# Mutating a nanobody against the PhiH1 repressor-like protein

The target was the PhiH1 repressor-like protein, with this sequence: MRYSGDWMVLADDRILEYIRENESGRPTAMAESGYVRYSRQYVHQRCKKLTKHGLLKHLGNGVYIITERGEGYLNGEIDTSEDAPDEVEPVFDEDNGPSVGENHEQV

The starting nanobody, numbered sequentially rather than by an antibody scheme, was: QLQLVESGGGLVQAGGSLRLSCTASGSASYMGWFRQGPGKEREFVAVIFRRSGITYYVDSVKGRFTISRDNAKNTLYLQMNSLKSEDTAVYYCAAATPRDPDKAYWGKGTRVTVSS

In silico complex, binder last:
Amino acid sequence: MRYSGDWMVLADDRILEYIRENESGRPTAMAESGYVRYSRQYVHQRCKKLTKHGLLKHLGNGVYIITERGEGYLNGEIDTSEDAPDEVEPVFDEDNGPSVGENHEQV
Amino acid sequence: QLQLVESGGGLVQAGGSLRLSCTASGSASYMGWFRQGPGKEREFVAVIFRRSGITYYVDSVKGRFTISRDNAKNTLYLQMNSLKSEDTAVYYCAAATPRDPDKAYWGKGTRVTVSS
Repeated sequence: MRYSGDWMVLADDRILEYIRENESGRPTAMAESGYVRYSRQYVHQRCKKLTKHGLLKHLGNGVYIITERGEGYLNGEIDTSEDAPDEVEPVFDEDNGPSVGENHEQV
Repeated sequence: QLQLVESGGGLVQAGGSLRLSCTASGSASYMGWFRQGPGKEREFVAVIFRRSGITYYVDSVKGRFTISRDNAKNTLYLQMNSLKSEDTAVYYCAAATPRDPDKAYWGKGTRVTVSS
């Protein structure tokens, strides 16, 4: 059983399932897949929302991967209605990729 | 912890080719290339996924760059053909382990300069 917060919609589950199964996803490919049966624009909006809530990570150019928190949601291990998650900082973001750091620590 | 070592950068004339390599100290769920040009933000270039072998490219390099991988050597390649001055950047290898795909590891980068 999955514990969906009020902000989540059915499309989110389909997107997460697709990406878990396929290692990755782009909104265009998902919308054309026959599994994620929503418009490309809507899928893109949901991918952004899922990324904001820490369930997806954006690698760049519309390529998304599922996070540990996203896996936990699909497995019924977390409740996405809870207050702001204490996620580790995203390491790959399109414009603000987490700093690897000038101070020589590897991420 | 994953360690990444890049090589293959250098100076090349426009229209030329270079091949970048990145060797990882262990298995990765994905490996990819990012680049940062002068005065620009770091941008995604290409990625390859371990299980599927699926690749993705930024549109500006599609058809000119080819990402590939030798799984036995944990080595990632980027073949860069038809180089343009706008490809000038520091190229970074990035990878994530299968156990923690959220956390990426980065190489120190290799400089590519494309002259006219």

All structures and binding outcomes described here were computed, and none was measured in an assay.

## 1. Asp102Glu

The binder's Asp102 lay against target Thr67 and Glu68, close to the latter's negative charge. It hydrogen-bonded to the Glu68 backbone and, through its own backbone, to target Lys57.

The Asp102Glu variant's predicted affinity increased greatly, making it the current lead. In a shifted pose, Glu102 kept both bonds and stayed near Glu68 but no longer pressed against it, while binder Asp100 moved away from that residue. The longer side chain may have preserved the bonds with less crowding of acidic groups.

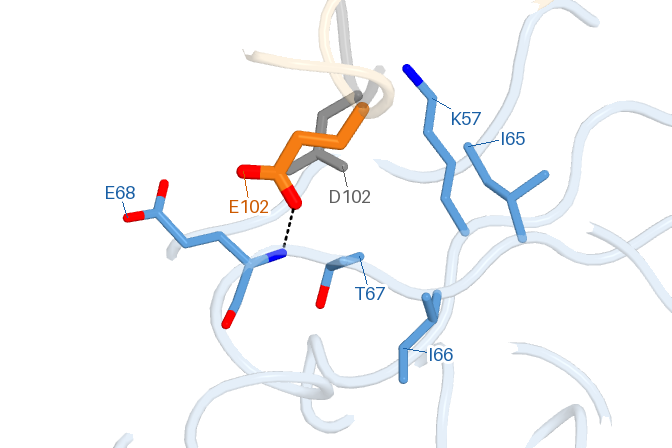
Asp102Glu, with the old side chain gray, the new one orange, and target Lys57 and Ile65 through Glu68 blue. Here and below, any dashes link polar atoms that lie close in one sampled model; the discussion ignores those that don't recur across predictions.

## 2. Tyr56Arg

Binder Tyr56 hydrogen-bonded to target Ser24 and rested against Ser24, Arg26 and Val63.

By the model's reckoning, the Tyr56Arg variant was a far weaker binder than the current lead. No reliable pose emerged. Losing the phenol ring and placing a positive charge beside target Arg26 could both have contributed.

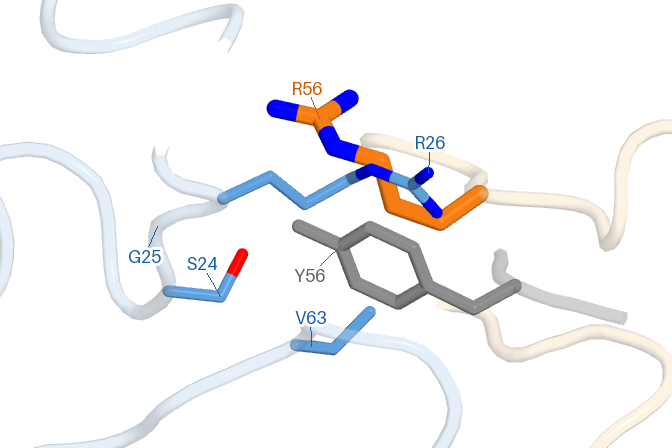
Tyr56Arg beside target Ser24, Gly25, Arg26 and Val63.

## 3. Ser52Glu

Binder Ser52 hydrogen-bonded to target Glu23 through both its backbone and its hydroxyl.

Once Ser52Glu was in the sequence, predicted affinity was much lower, and the binder could not be placed with confidence. A charged glutamate cannot replace a hydroxyl as a hydrogen-bond donor, and it probably repelled Glu23 as well.

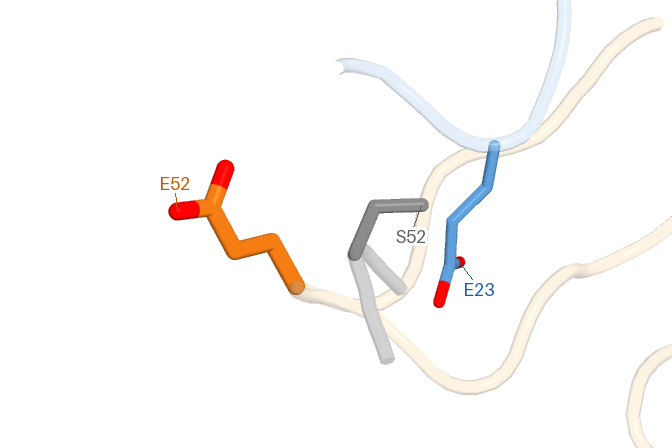
Ser52Glu beside target Glu23.

## 4. Ser29Asn/Arg51Tyr/Ser52Lys

All three original binder residues met target Glu23: Ser29 grazed it, while Arg51 and Ser52 hydrogen-bonded to it. Arg51 also bonded to the backbone of target Glu21.

The binder bearing Ser29Asn/Arg51Tyr/Ser52Lys was predicted to engage the target far less tightly than the current lead did. It had no dependable pose. Disruption of the bonds around Glu23 was a plausible cause, but no single mutation could be blamed.

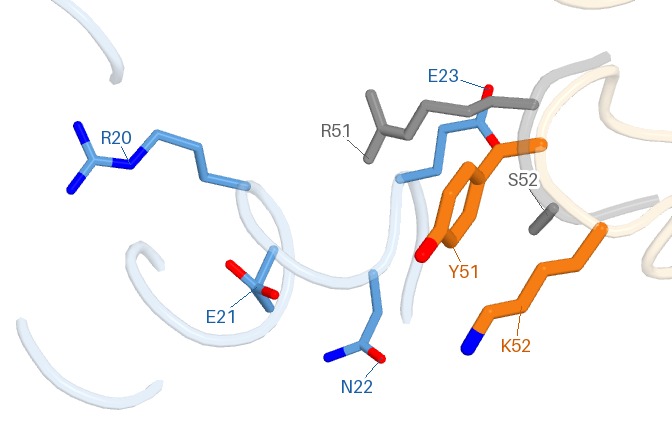
Arg51Tyr and Ser52Lys, overlaid on the earlier design's pose, with target Arg20 through Glu23.

## 5. Phe49Gln

Binder Phe49 spanned target Glu23 and Ser24, in a loop, and Leu59, Val63 and Ile65, on strands.

The Phe49Gln variant was expected to bind much more weakly than the current lead, and its position on the target was uncertain. A flexible, polar amide was probably a poor substitute for a broad ring over those nonpolar strand residues.

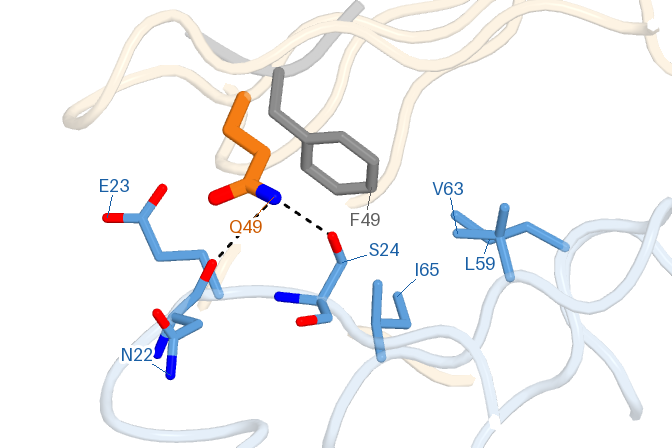
Phe49Gln among target Glu23, Ser24, Leu59, Val63 and Ile65.

## 6. Pro101Arg

Binder Pro101 made only glancing contact with target Ile65.

Computationally, the binder carrying Pro101Arg bound favorably compared with the current lead, and the mutation was kept alongside Asp102Glu. The pose shifted, and Arg101 formed a salt bridge with Glu71 on a target helix and a hydrogen bond to the backbone of target Ile66. The gain likely came from reaching polar partners that proline could not.

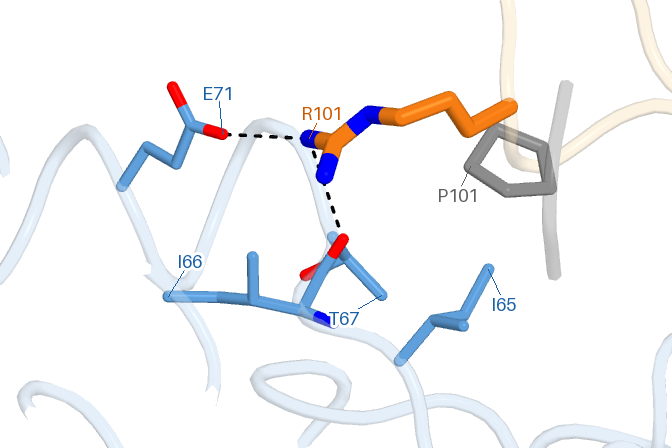
Pro101Arg with target Ile65, Ile66, Thr67 and Glu71.

## 7. Phe49Gln

With Arg101 in place, binder Phe49 still covered target Glu23, Ser24, Leu59, Val63 and Ile65.

The Phe49Gln variant's computed affinity again decreased sharply, with no trustworthy pose. The added salt bridge apparently could not make up for the missing ring.

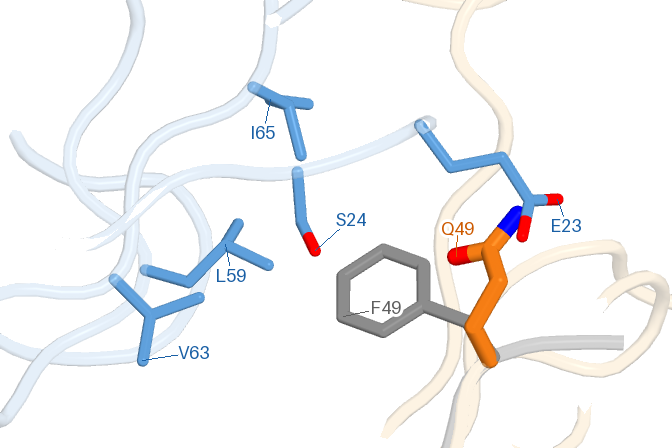
Phe49Gln, overlaid on the earlier design's pose, with target Glu23, Ser24, Leu59, Val63 and Ile65.

## 8. Tyr30Trp/Ser52Thr/Lys103Arg

Binder Tyr30 lay against target Leu59, Ile65 and Phe92. The binder's Ser52 bonded twice to target Glu23, and its Lys103 had no consistent partner.

The model rated the Tyr30Trp/Ser52Thr/Lys103Arg variant a stronger binder than the current lead, so all three mutations were carried forward. In the adjusted pose, Thr52 kept both bonds and added contact with target Asn22. Trp30 retained only Leu59, which binder Phe49 released, and Arg103 brushed target Asn96. Threonine's extra methyl may have added packing, though its contribution was not isolated.

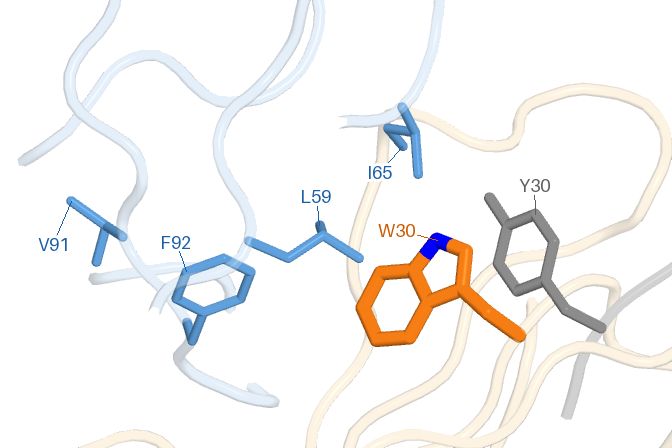
Tyr30Trp with target Leu59, Ile65, Val91 and Phe92.

## 9. Phe49Leu

Binder Phe49 now contacted target Glu23, Ser24, Val63 and Ile65.

With Phe49Leu in the sequence, modelled affinity was lower. Leu49 reached Glu23 and Ser24 but neither strand residue. The binder shifted and gained contacts elsewhere, with target Glu23, Ile66 and Pro98, yet these did not compensate. Together with the glutamine results, this suggested that the site needed the ring's size as well as its nonpolar character.

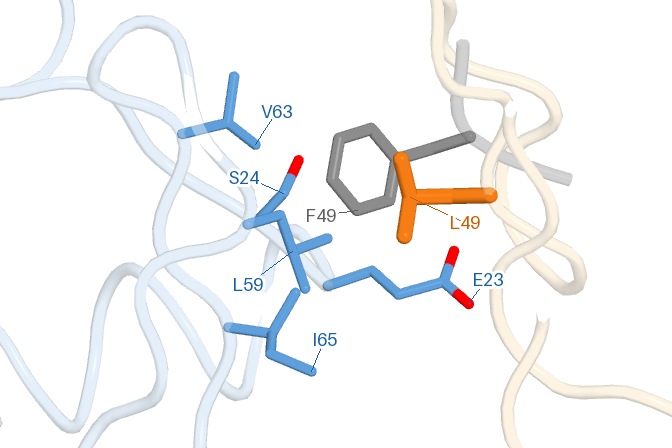
Phe49Leu among target Glu23, Ser24, Leu59, Val63 and Ile65.

## 10. Glu102Tyr

Binder Glu102 rested on target Thr67 and hydrogen-bonded to the backbone of Glu68, near that residue's like charge.

In the prediction, the binder bearing Glu102Tyr engaged the target much less tightly than the current lead did. The pose moved, and Tyr102 lay against Thr67 and Glu68 without the hydrogen bond. Relief from charge repulsion was apparently worth less than the bond and fit that glutamate supplied.

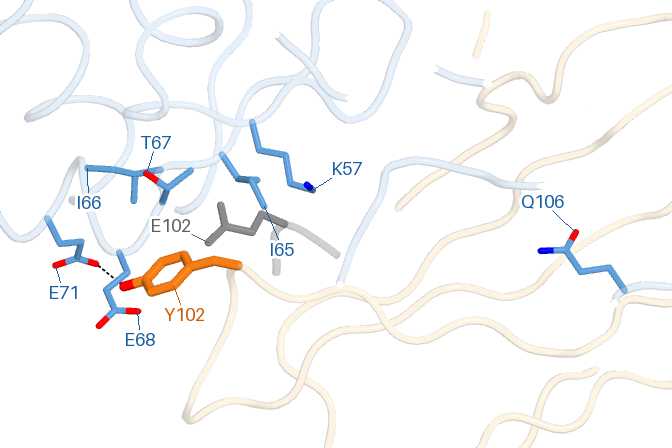
Glu102Tyr with target residues including Lys57, Thr67, Glu68 and Glu71.

## 11. Arg50Asn/Thr52Leu/Tyr56Pro

On the binder, Arg50 grazed target Glu23, Thr52 held target Asn22 and Glu23, and Tyr56 met target Ser24, Arg26 and Val63.

The Arg50Asn/Thr52Leu/Tyr56Pro variant was expected to bind more weakly than the current lead. In an altered pose, Asn50 remained marginal, Leu52 kept only the Asn22 contact and its backbone bond to Glu23, and Pro56 touched only Val63. Losing two hydrogen-bonding hydroxyls was a likely cause, although the effects could not be separated.

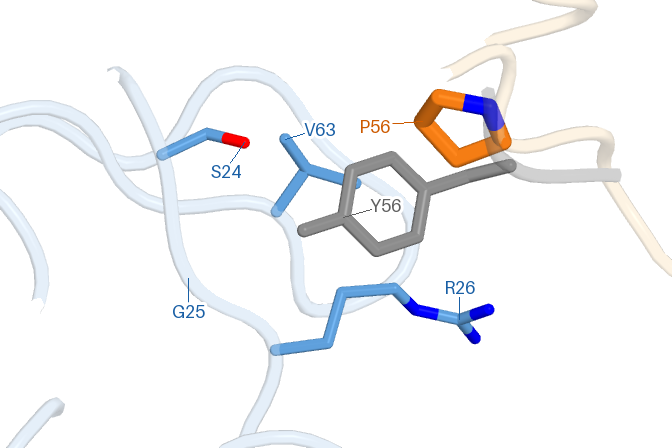
Tyr56Pro beside target Ser24, Gly25, Arg26 and Val63.

## 12. Ile54Pro

Binder Ile54 lightly touched target Asn22 and Ser24.

Computationally, the binder carrying Ile54Pro compared very unfavorably with the current lead. The pose shifted, but Pro54 still skimmed those residues, plus target Glu23, so the contacts did not explain the loss. Proline restricts the backbone and may have distorted the binder loop between Thr52 and Tyr56.

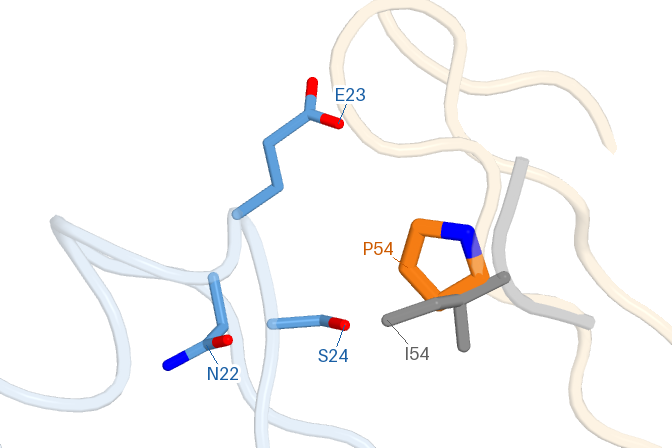
Ile54Pro near target Asn22, Glu23 and Ser24.

## 13. Ser29Ala

Binder Ser29 only just reached target Glu23.

The Ser29Ala variant's predicted affinity was roughly maintained, and the mutation was not adopted. Ala29 made the same faint contact, suggesting that the hydroxyl contributed little. Binder Glu102 moved away from the charge of target Glu68, without evident benefit.

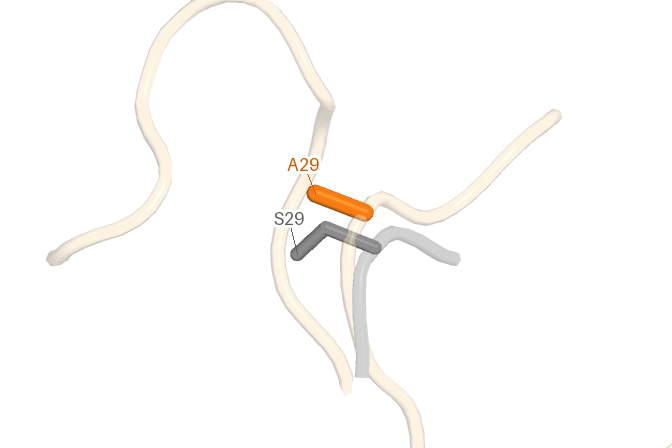
Ser29Ala, with no target residue close enough to be drawn.

## 14. Trp30Tyr/Pro98Leu/Glu102Asn

Binder Trp30 leaned on target Leu59, binder Pro98 had no stable contact, and binder Glu102 engaged target Thr67 and Glu68.

By the model's reckoning, the Trp30Tyr/Pro98Leu/Glu102Asn variant was a much weaker binder than the current lead. Tyr30 regained target Ile65, and Leu98 found no steady partner. Asn102 kept the bond to Glu68 and added one from its backbone to target Lys57, but the pose shifted and binder Asp100 again approached Glu68. The same pairing had accompanied Asp102, hinting that short side chains here drew the two acids together, though the other mutations may also have mattered.

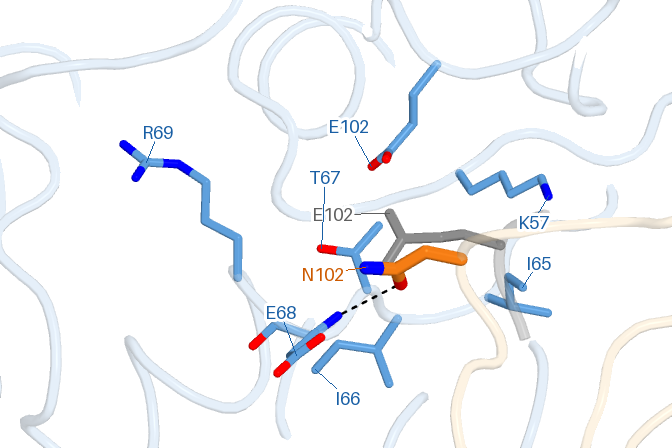
The binder's Glu102Asn with target residues including Lys57 and Ile65 through Arg69.

## 15. Arg51Tyr/Glu102Gln/Tyr105Thr

Binder Arg51 hydrogen-bonded to target Glu21 and Glu23, binder Glu102 met target Thr67 and Glu68, and binder Tyr105 brushed target Asn96.

Once Arg51Tyr/Glu102Gln/Tyr105Thr was introduced, predicted affinity was lower. In the changed pose, Tyr51 held Glu23 but lost the bond to the Glu21 backbone. Gln102 kept glutamate's packing and hydrogen bond and added a backbone bond to target Lys57, while Thr105 had no lasting contact. The missing Glu21 bond was one possible explanation, but Arg51Tyr was never tested alone.

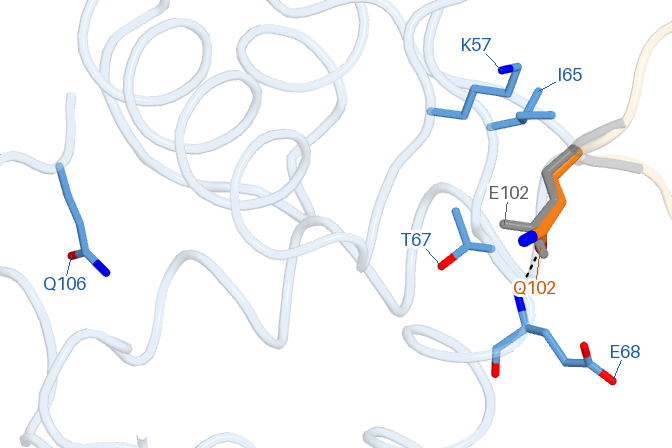
Glu102Gln with target Lys57, Ile65, Thr67, Glu68 and Gln106.

## 16. Tyr56Leu

Binder Tyr56 still bonded to target Ser24 and lay across Ser24, Arg26 and Val63.

The binder bearing Tyr56Leu was modelled as engaging the target far less tightly than the current lead did. The pose shifted, and Leu56 retained Arg26 and Val63 but lost Ser24 entirely. Nonpolar packing alone seemed insufficient without tyrosine's reach and hydroxyl.

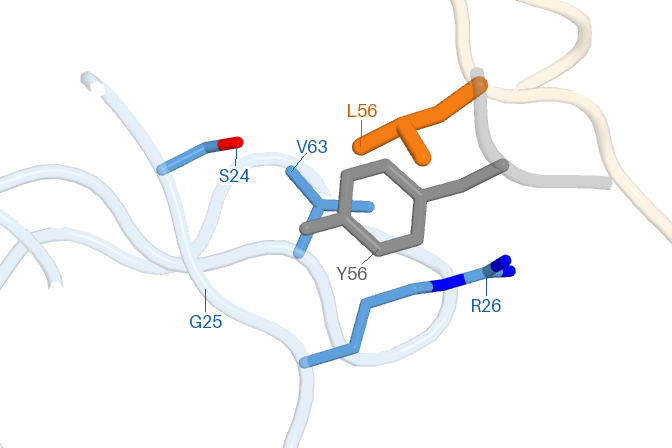
Tyr56Leu beside target Ser24, Gly25, Arg26 and Val63.

## 17. Tyr56Arg

This mutation was repeated in the current lead, where binder Tyr56 had the same target partners: Ser24, Arg26 and Val63.

The Tyr56Arg variant was expected to bind much more weakly than that lead. This time a pose emerged, though displaced, with Arg56 touching Arg26 and Val63 but not Ser24. Because neutral leucine had also fared badly, losing Ser24 explained the pattern better than charge repulsion alone.

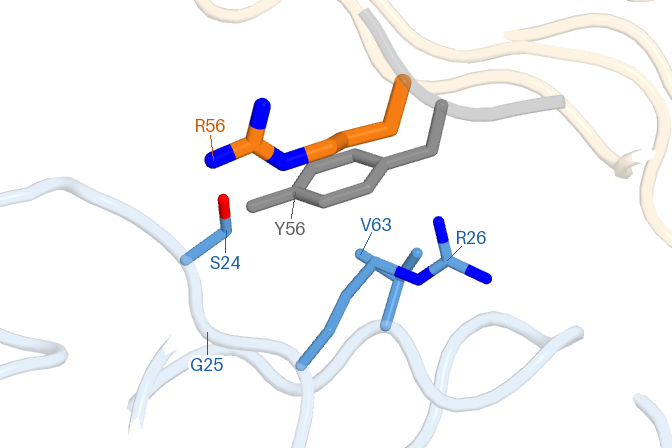
Tyr56Arg with target Ser24, Gly25, Arg26 and Val63.

## 18. Tyr105Gln

Binder Tyr105 made only a marginal contact with target Asn96.

Computationally, the binder carrying Tyr105Gln bound comparably to the current lead, which was retained. Gln105 had no persistent target contact, so this ring, unlike those at positions 49 and 56, appeared dispensable.

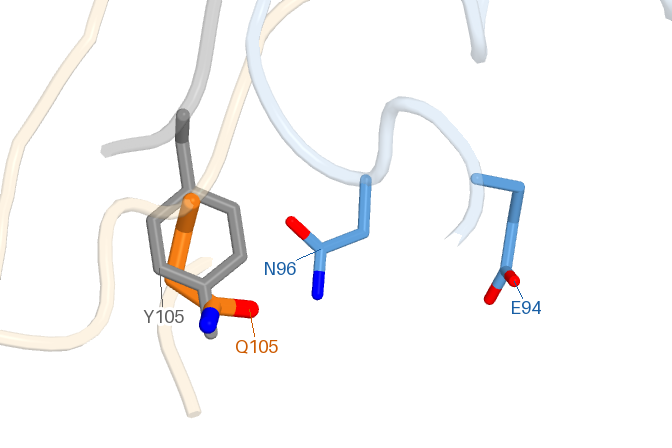
Tyr105Gln near target Glu94 and Asn96.

## What the predictions favored

The best design carried Tyr30Trp/Ser52Thr/Pro101Arg/Asp102Glu/Lys103Arg. It had a confidently modelled interface and was predicted to bind far better than the starting nanobody.

Its sequence was: QLQLVESGGGLVQAGGSLRLSCTASGSASWMGWFRQGPGKEREFVAVIFRRTGITYYVDSVKGRFTISRDNAKNTLYLQMNSLKSEDTAVYYCAAATPRDRERAYWGKGTRVTVSS

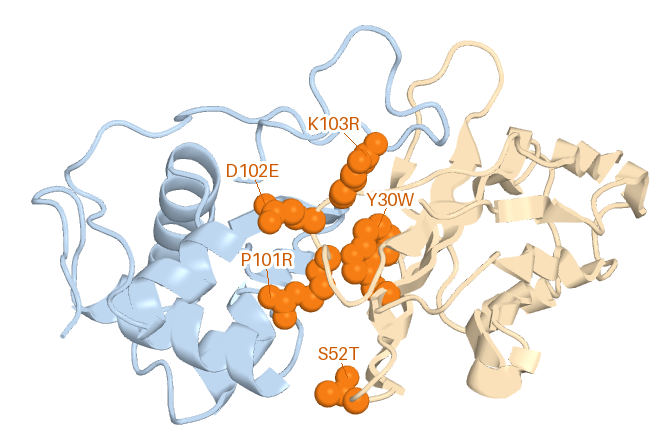
The final complex, with the target pale blue, the binder pale orange, and side chains that differ from the start as orange spheres.

The predictions favored two aromatic binder residues bridging the target's loop and strands. Phe49 covered target Glu23, Ser24, Val63 and Ile65, while Tyr56 combined packing with a hydrogen bond to target Ser24. Nearby, binder Trp30 met target Leu59, and the unmutated binder residues Phe44, Tyr57 and Val58 gathered around target Asn61.

Along the target's acidic stretch from Glu21 to Glu23, the preferred binders offered hydrogen-bond donors: a small hydroxyl-bearing residue at position 52 and arginine at 51, the latter supported only by combined mutations. At the target helix bearing Glu68 and Glu71, they offered arginine at 101 for a salt bridge and glutamate at 102 for a bond to the backbone, despite the neighboring like charge.

The predictions argued against replacing the rings at binder positions 49 and 56 with nonaromatic side chains, and against glutamate at 52, proline at 54, and a shorter or bulky aromatic residue at 102. The peripheral positions 29 and 105 tolerated alanine and glutamine, respectively, with no clear change in predicted affinity.